# Minibinder variants against a bacterial dinitrogenase iron-molybdenum cofactor biosynthesis domain-containing protein

Target sequence: MQQKNNMIKKEDELKTKIRVALGSNDGVFIFPHHMGKADDFYIYDVSEDGNLALVEKRKNTSPDVEGEHGRIEKMKAVMEILKDVDVLIGRRMSPNFIRMAAQTGFQPVVVKIDRITDIMDGLKRQFSKVSNLIEQRQKGERPKEIPIINGSE

Starting minibinder sequence: LSGLTREEKRRLIAILDPVKDAYDELIQELVKAHGVDSPQVNEAEDKYDAVFAIYEALRRQLQ

Predicted complex (target, then binder):
């Protein structure tokens, strides 16, 4: 692995690109609820210039558990599966998303849009806001803000 | 659920969809009132999860 100077330059370049994940059972529509219950995670790289690239479809191997402890255990498993991701996108302003924003380096984003392509268009329109929150997290801050992306601008 | 027709499953999904949305709204209000780690939020999440489990089982049977 290279020197800290090379890491700094890569981080500056990555500032123009964010990695996002959402849950989906069909690759067309976002899973309608807690993303941790989707069959798969779809991972995209989103560039500042609006370029969108599907990185991979990743199997959701998190446990199927219930109750308060089960919900927390499942979210921890999802975060491990998605540890290379900057943003987790879901339909719910869930208690776990609120905890995630307060306690982790992951940036949750809530969408009120079903179709993945429309979600990505909405994310592109808010790219600088989301990228700034990711940058804050990379510096060790924990902003509590969870952006909400609606179908109408 | 095995005794329901495909149309009955679709109708039940349509009934359950707004019910789980109502629980989701209730959970958000309880977070504001009592905090994200409160027993009130946890109890509401348990009910949301129960409704969602039925909803999702039906959706998977129609896939």
């Amino acid at each position: 692995m290279q020197q800290k100077n090379n890491m700094i330059k890569k981080e500056d370049e990555l500032k123009t690109k964010i990695r996002v994940a959402l849950g989906s059972n069909d690759g067309v529509f976002i899973f309608p609820h807690h993303m941790g219950k989707a069959d798969d995670f779809y991972i995209y790289d989103v560039s500042e210039d609006g370029n969108l690239a599907l990185v991979e479809k990743r199997k959701n191997t998190s446990p199927d558990v219930e109750g308060e402890h089960g919900r927390i255990e499942k979210m921890k498993a999802v975060m491990e599966i998605l540890k290379d991701v900057d943003v987790l996108i879901g339909r719910r302003m869930s208690p776990n998303f609120i905890r995630m924003a307060a306690q982790t380096g992951f940036q949750p984003v809530v969408v009120k849009i079903d179709r993945i392509t429309d979600i990505m268009d909405g994310l592109k329109r808010q790219f600088s806001k989301v990228s700034n929150l990711i940058e804050q997290r990379q510096k060790g801050e924990r902003p509590k803000e969870i952006p909400i992306i609606n179908g109408s601008e | 659920l095995s005794g329901l027709t495909r149309e009955e499953k679709r109708r039940l999904i349509a009934i359950l969809d707004p019910v789980k949305d109502a629980y989701d709204e209730l959970i958000q209000e309880l977070v504001k009132a009592h905090g994200v780690d409160s027993p009130q939020v946890n109890e509401a999440e348990d009910k949301y999860d129960a409704v969602f489990a039925i909803y999702e089982a039906l959706r998977r049977q129609l896939q």

All structures and changes in binding described here are computed predictions, and none has been checked by experiment.

## Variant 1: V41L

V41L is predicted to leave binding about the same. At this site in the binder's second helix, leucine rests against target Pro95 as valine does. Binder Asp24 and Gln28 gain hydrogen bonds, while Asp37 and Glu45 lose salt bridges, and these shifts may cancel. The starting design remains the parent sequence, which is replaced only when a variant improves on it.

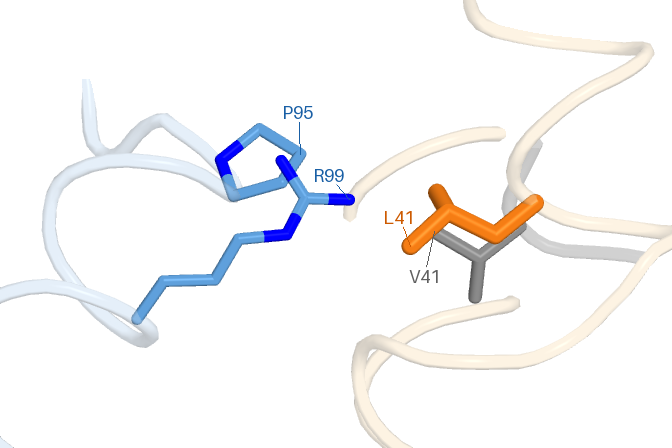
V41L near target Pro95 and Arg99, with the old side chain gray, the new one orange and target residues blue. These views use one predicted model apiece and draw its polar contacts as dashes; some don't hold up in repeat predictions, and the text doesn't count them.

## Variant 2: N42Q, D46R, E56D

The combination of N42Q, D46R and E56D, all in the second helix, is expected to be a weaker binder. Gln42 still lies against target Glu68 but lacks the hydrogen bonds Asn42 makes to target Arg71. Arg46 replaces a salt bridge to that same arginine with a like charge that hardly reaches it. Asp56 preserves the contact with target Phe31. A loosened hold on Arg71 is the likely cost, though no single substitution can be blamed.

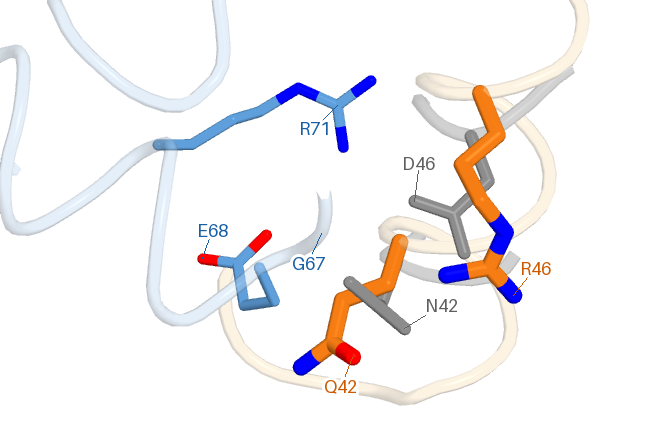
N42Q and D46R with target Gly67, Glu68 and Arg71.

## Variant 3: E45D

E45D is predicted to weaken binding. Glu45, in the second helix, lies against target Arg71 and Pro95 and forms a salt bridge with target Arg92. Aspartate, one methylene shorter, keeps the salt bridge and the proline contact but no longer packs against Arg71. Binder Asn42 also loses its contact with target Glu68 and its backbone hydrogen bond with Arg71. Charge alone appears insufficient here.

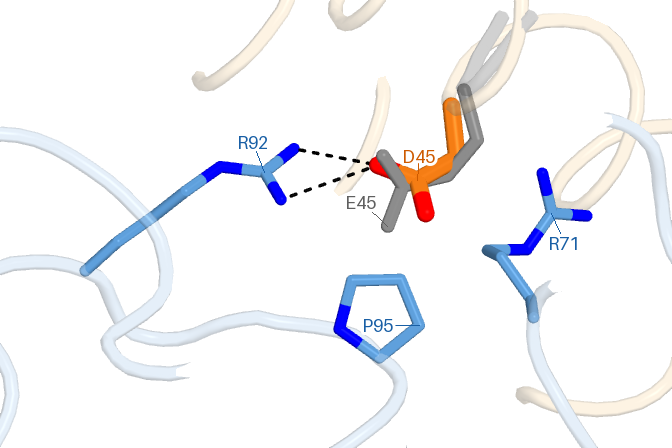
E45D among target Arg71, Arg92 and Pro95.

## Variant 4: Q28A, N42D, D49E

Together, Q28A, N42D and D49E are predicted to weaken binding. In the first helix, alanine gives up the contact between Gln28 and target Met93. Asp42 gains salt bridges to target Arg71 and Arg99, but puts a negative charge beside target Glu68. Glu49 touches Arg71 without the salt bridge that Asp49 forms. The losses and the repulsion may outweigh the new charge pairs.

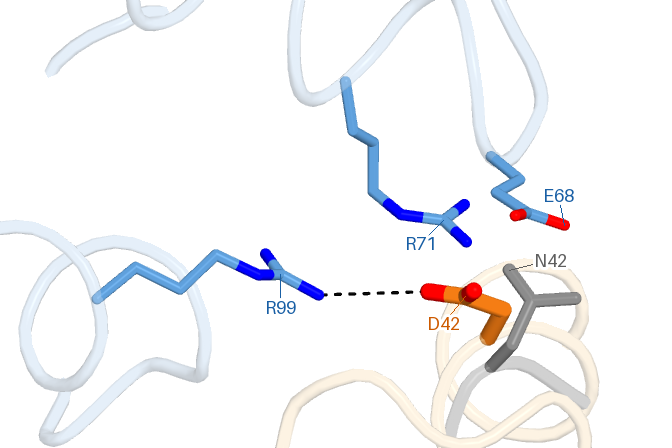
N42D with target Glu68, Arg71 and Arg99.

## Variant 5: E45K

With E45K, the design is expected to be a much weaker binder. No reliable binding pose emerges, so the new contacts are unknown. Lysine would bring a positive charge to where glutamate sits between target Arg71 and Arg92, making repulsion a reasonable explanation.

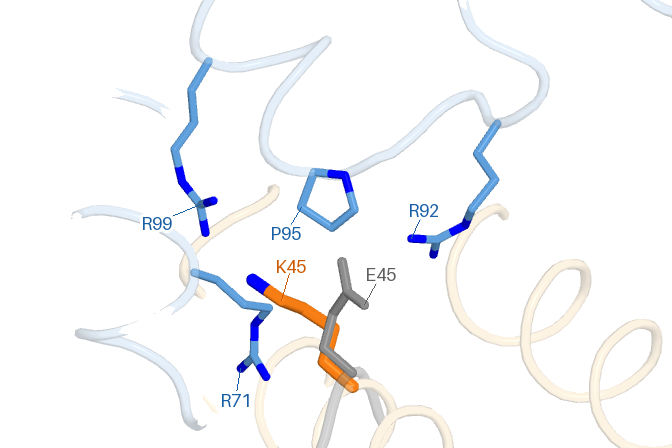
E45K laid onto the earlier design's pose, with target Arg71, Arg92, Pro95 and Arg99.

## Variant 6: E45Q

E45Q is predicted to strengthen binding. Glutamine has the length of glutamate and retains the packing against target Arg71 and Pro95, although the salt bridge to Arg92 disappears. Elsewhere, binder Asp24 gains a hydrogen bond to target His34, Gln28 bonds to the backbone of target Met93, and Asp49 pairs with target Lys37. Binder Val41 draws away from Pro95, and Tyr48 from target His33.

Reach therefore seems to matter more than negative charge, perhaps because a neutral amide is less costly to shield from water. This variant becomes the parent sequence.

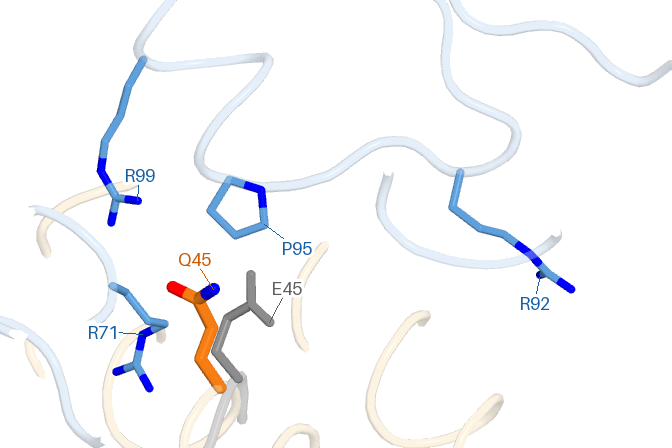
E45Q with target Arg71, Arg92, Pro95 and Arg99.

## Variant 7: Q45N

Q45N is predicted to weaken binding greatly. Asparagine forms hydrogen bonds to target Glu68 and Arg92 and still touches Arg71, but leaves Pro95. The binder also loses the links from Asp24 to target His34 and from Asp49 to target Lys37. As with aspartate, the shorter side chain seems unable to span Arg71 and Pro95, and added hydrogen bonds do not compensate.

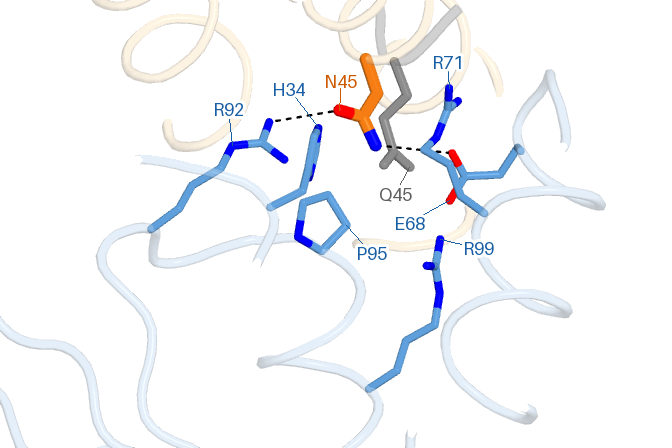
Q45N with target His34, Glu68, Arg71, Arg92, Pro95 and Arg99.

## Variant 8: K20N, V41F, R60E

A much weaker binder is expected from K20N, V41F and R60E, and the complex cannot be modelled with confidence. In the parent sequence, Lys20 of the first helix lies against target His33, Val41 only grazes target Pro95, and Arg60, late in the second helix, pairs with target Asp39. Lost reach at 20, crowding at 41 and repulsion at 60 are all possible causes.

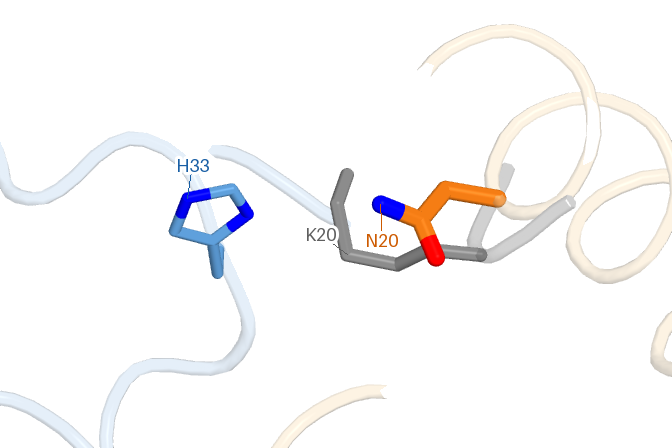
K20N laid onto the earlier design's pose, beside target His33.

## Variant 9: K20L

K20L makes little predicted difference to binding. Leucine packs against target His33 as lysine does, suggesting that the aliphatic part of the side chain supplies this contact. Binder Asp17 and Tyr55 gain hydrogen bonds to His33, while binder Glu56 approaches the like charge of target Asp39. The parent sequence keeps Lys20.

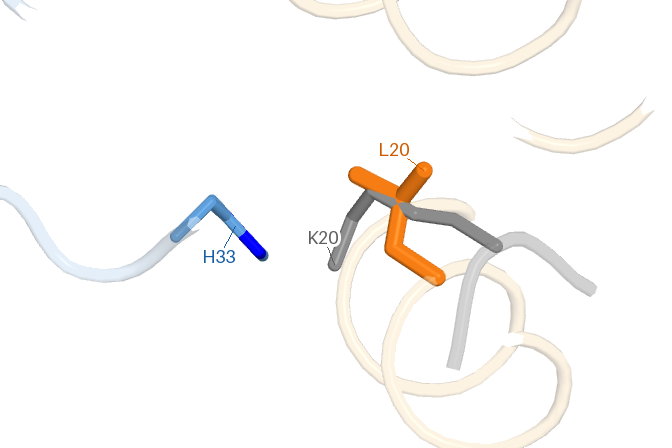
K20L beside target His33.

## Variant 10: V31Q

V31Q is predicted to weaken binding sharply. Val31, late in the first helix, makes a hydrophobic contact with target Ile98. Glutamine instead hydrogen-bonds to the backbone of target Met93, binder Gln28 loses its own bond to that backbone, and the binder shifts on the target. The polar side chain appears to sacrifice nonpolar packing merely to take over a neighbor's role.

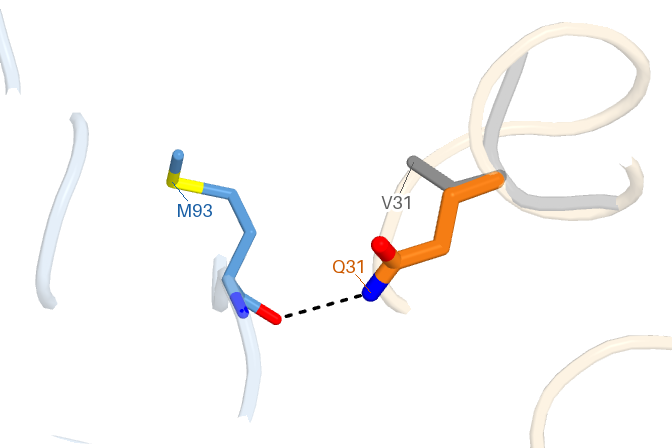
V31Q and target Met93, with the old binder laid onto the new pose.

## Variant 11: D46Q

The D46Q variant is expected to be a weaker binder. Asp46 forms a salt bridge with target Arg71, whereas glutamine only brushes that residue and target Gly67. With no other contact changes evident, the lost charge pair is the probable cause. Unlike neighboring position 45, this site seems to need its acid.

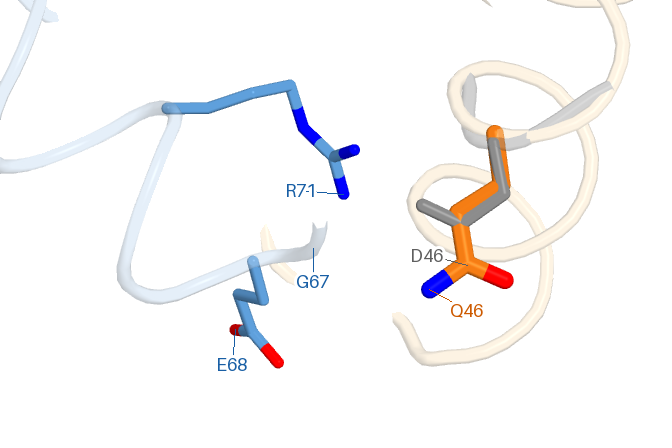
D46Q with target Gly67, Glu68 and Arg71.

## Variant 12: V36D, N42Q, F52D

Introducing V36D, N42Q and F52D is predicted to weaken binding severely, and no dependable pose is found. In the parent sequence, Val36 in the loop between the helices nestles against target Pro95, Ile98 and Arg99. Phe52 in the second helix covers target Phe31, His33 and Lys37. Aspartates would be poor replacements at these packing sites, and Gln42 may again disturb the bonds to target Arg71, but the effects cannot be separated.

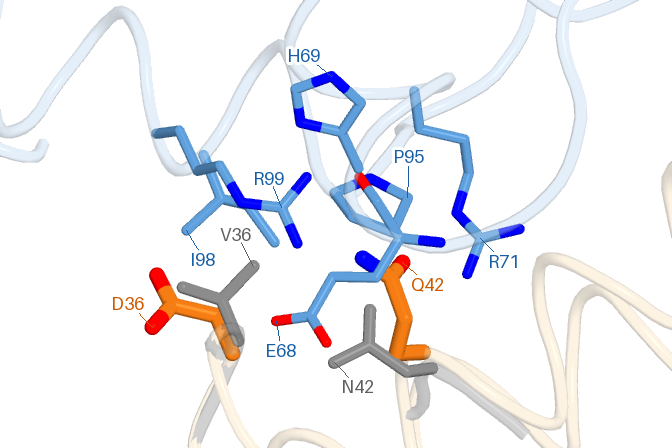
V36D and N42Q laid onto the earlier design's pose, with target Glu68, His69, Arg71, Pro95, Ile98 and Arg99.

## Variant 13: V36P, D46R, R60K

The variant carrying V36P, D46R and R60K is expected to be a far weaker binder. Pro36 preserves valine's contacts, including the backbone hydrogen bond with target Arg99, and Lys60 still pairs with target Asp39. Arg46, however, forfeits the salt bridge to target Arg71. Binder Gln28 also leaves target Met93, and Gln45 leaves target Pro95. The charge reversal is a plausible contributor given D46Q, although proline could also alter the loop.

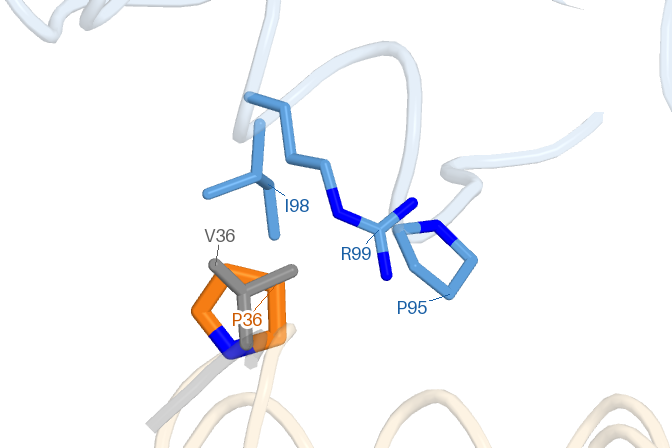
V36P against target Pro95, Ile98 and Arg99.

## Variant 14: K20Y

K20Y is predicted to weaken binding. Tyrosine still lies against target His33, but binder Asp24 and Gln28 lose their hydrogen bonds to target His34 and Met93, and binder Arg60 loses its salt bridge to target Asp39. Since leucine is tolerated, the bulky ring may be nudging the binder out of alignment.

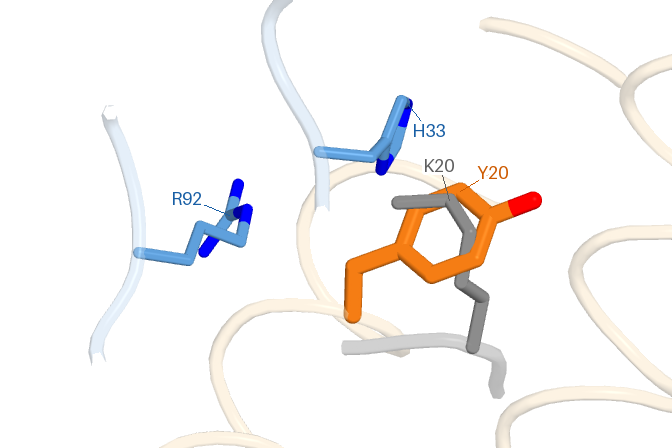
K20Y with target His33 and Arg92.

## Variant 15: Y48N

A large drop in binding strength is predicted for Y48N. Tyr48, in the second helix, packs against target His34 and Lys37, while the small asparagine scarcely reaches target His33. Polar links from binder Asp24, Gln28 and Asp49 disappear, and binder Lys20 comes close to the like charge of target Arg92. The aromatic ring probably fills space and steadies the surrounding contacts.

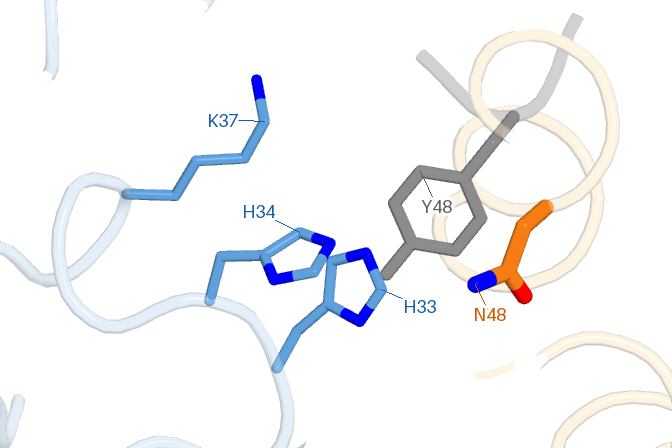
Y48N with target His33, His34 and Lys37.

## Variant 16: Q28Y, N42H, Y48Q

Q28Y, N42H and Y48Q are jointly predicted to weaken binding substantially. Tyr28 rests on target Ile98, abandoning both the packing and the backbone hydrogen bond at target Met93. His42 keeps asparagine's contacts with target Glu68 but not those with Arg71. Gln48 touches target His33 in place of His34 and Lys37. Any of these losses could contribute, and the last echoes Y48N.

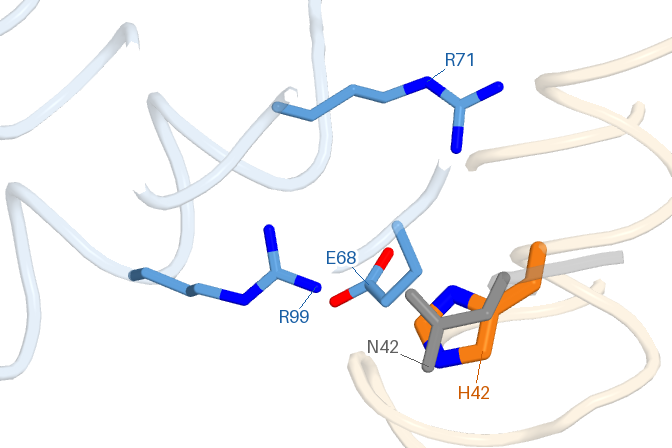
N42H with target Glu68, Arg71 and Arg99.

## Variant 17: Q28E, H34Y, V51A

The design with Q28E, H34Y and V51A is expected to be a stronger binder. Glu28 retains glutamine's packing and backbone hydrogen bond at target Met93. Binder positions 34, at the end of the first helix, and 51, in the second, have no persistent target contact before or after. Binder Asp24 moves its hydrogen bond from target His34 to His33 and gains packing against His33 and Arg92. Binder Tyr55 leaves His33, and Arg60 leaves target Asp39.

The contacts do not clearly explain the gain, which may be indirect and cannot be assigned to one substitution. All three enter the parent sequence.

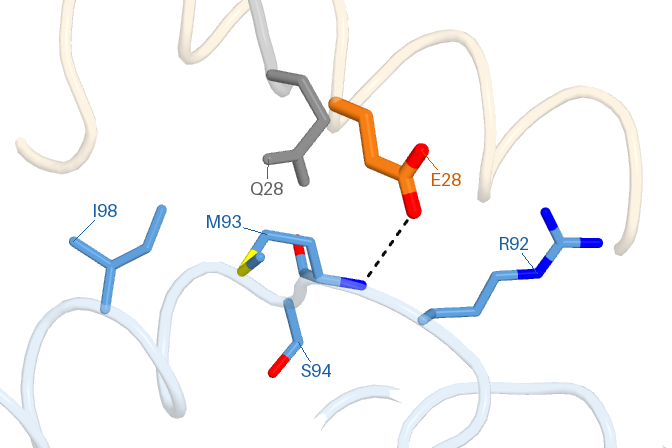
Q28E with target Arg92, Met93, Ser94 and Ile98.

## Variant 18: N42Y, D49Q, R60M

N42Y, D49Q and R60M are predicted to weaken binding markedly, and the binder adopts a different pose. Tyr42 leaves target Glu68 and Arg71 and only skims Ala102. Gln49 lacks aspartate's salt bridges to target Lys37 and Arg71, and Met60 loses the one Arg60 now makes with target Asp64. Removing these polar anchors together probably lets the second helix slip.

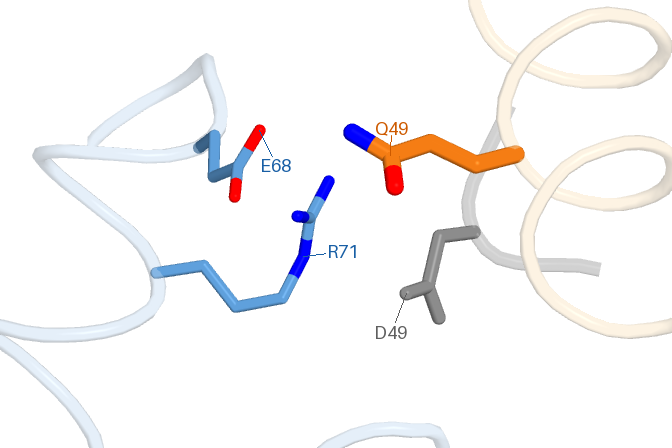
D49Q with target Glu68 and Arg71, the old binder laid onto the new pose.

## The final design

Variant 17 is the best overall, carrying Q28E, H34Y, E45Q and V51A relative to the start. It is expected to be a much stronger binder than the starting design, and its interface is modelled with confidence.

Final sequence: LSGLTREEKRRLIAILDPVKDAYDELIEELVKAYGVDSPQVNEAQDKYDAAFAIYEALRRQLQ

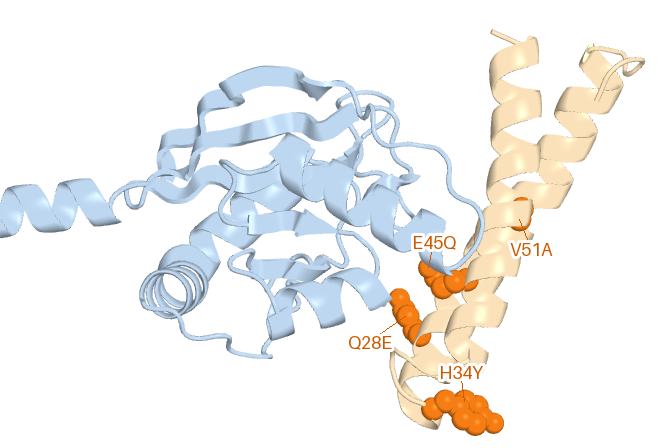
The final complex, with the target pale blue, the binder pale orange and side chains that differ from the start as orange spheres.

## What the predictions favor

Around target Arg71, the predictions favor binder Asn42 for hydrogen bonding and Asp46 and Asp49 for salt bridges, with Asp49 also reaching target Lys37. Position 45 does best with glutamine, which is neutral and long enough to lie against both Arg71 and Pro95. Shorter side chains and lysine are disfavored there, as is removing the acid at 46.

The target surface around Phe31, His33, His34 and Lys37 suits aromatic side chains at binder positions 48 and 52. Position 20 accepts lysine or leucine better than tyrosine. Binder Ile27 and Val36 supply nonpolar packing around target Pro95, valine is preferred to glutamine at 31, and glutamine or glutamate at 28 can bond to the backbone of target Met93.

Binder Asp24 and Asp37 pair with target Arg92 and Arg99, while binder Arg59 and Arg60 meet target Asp39 and Asp64. Support for positions 24, 27, 37 and 59 comes from modelled contacts alone, and positions 36, 42, 49, 52 and 60 are varied only in combinations. Overall, the predictions favor keeping positive charge away from target Arg71 and not trading well-fitted packing for extra hydrogen bonds.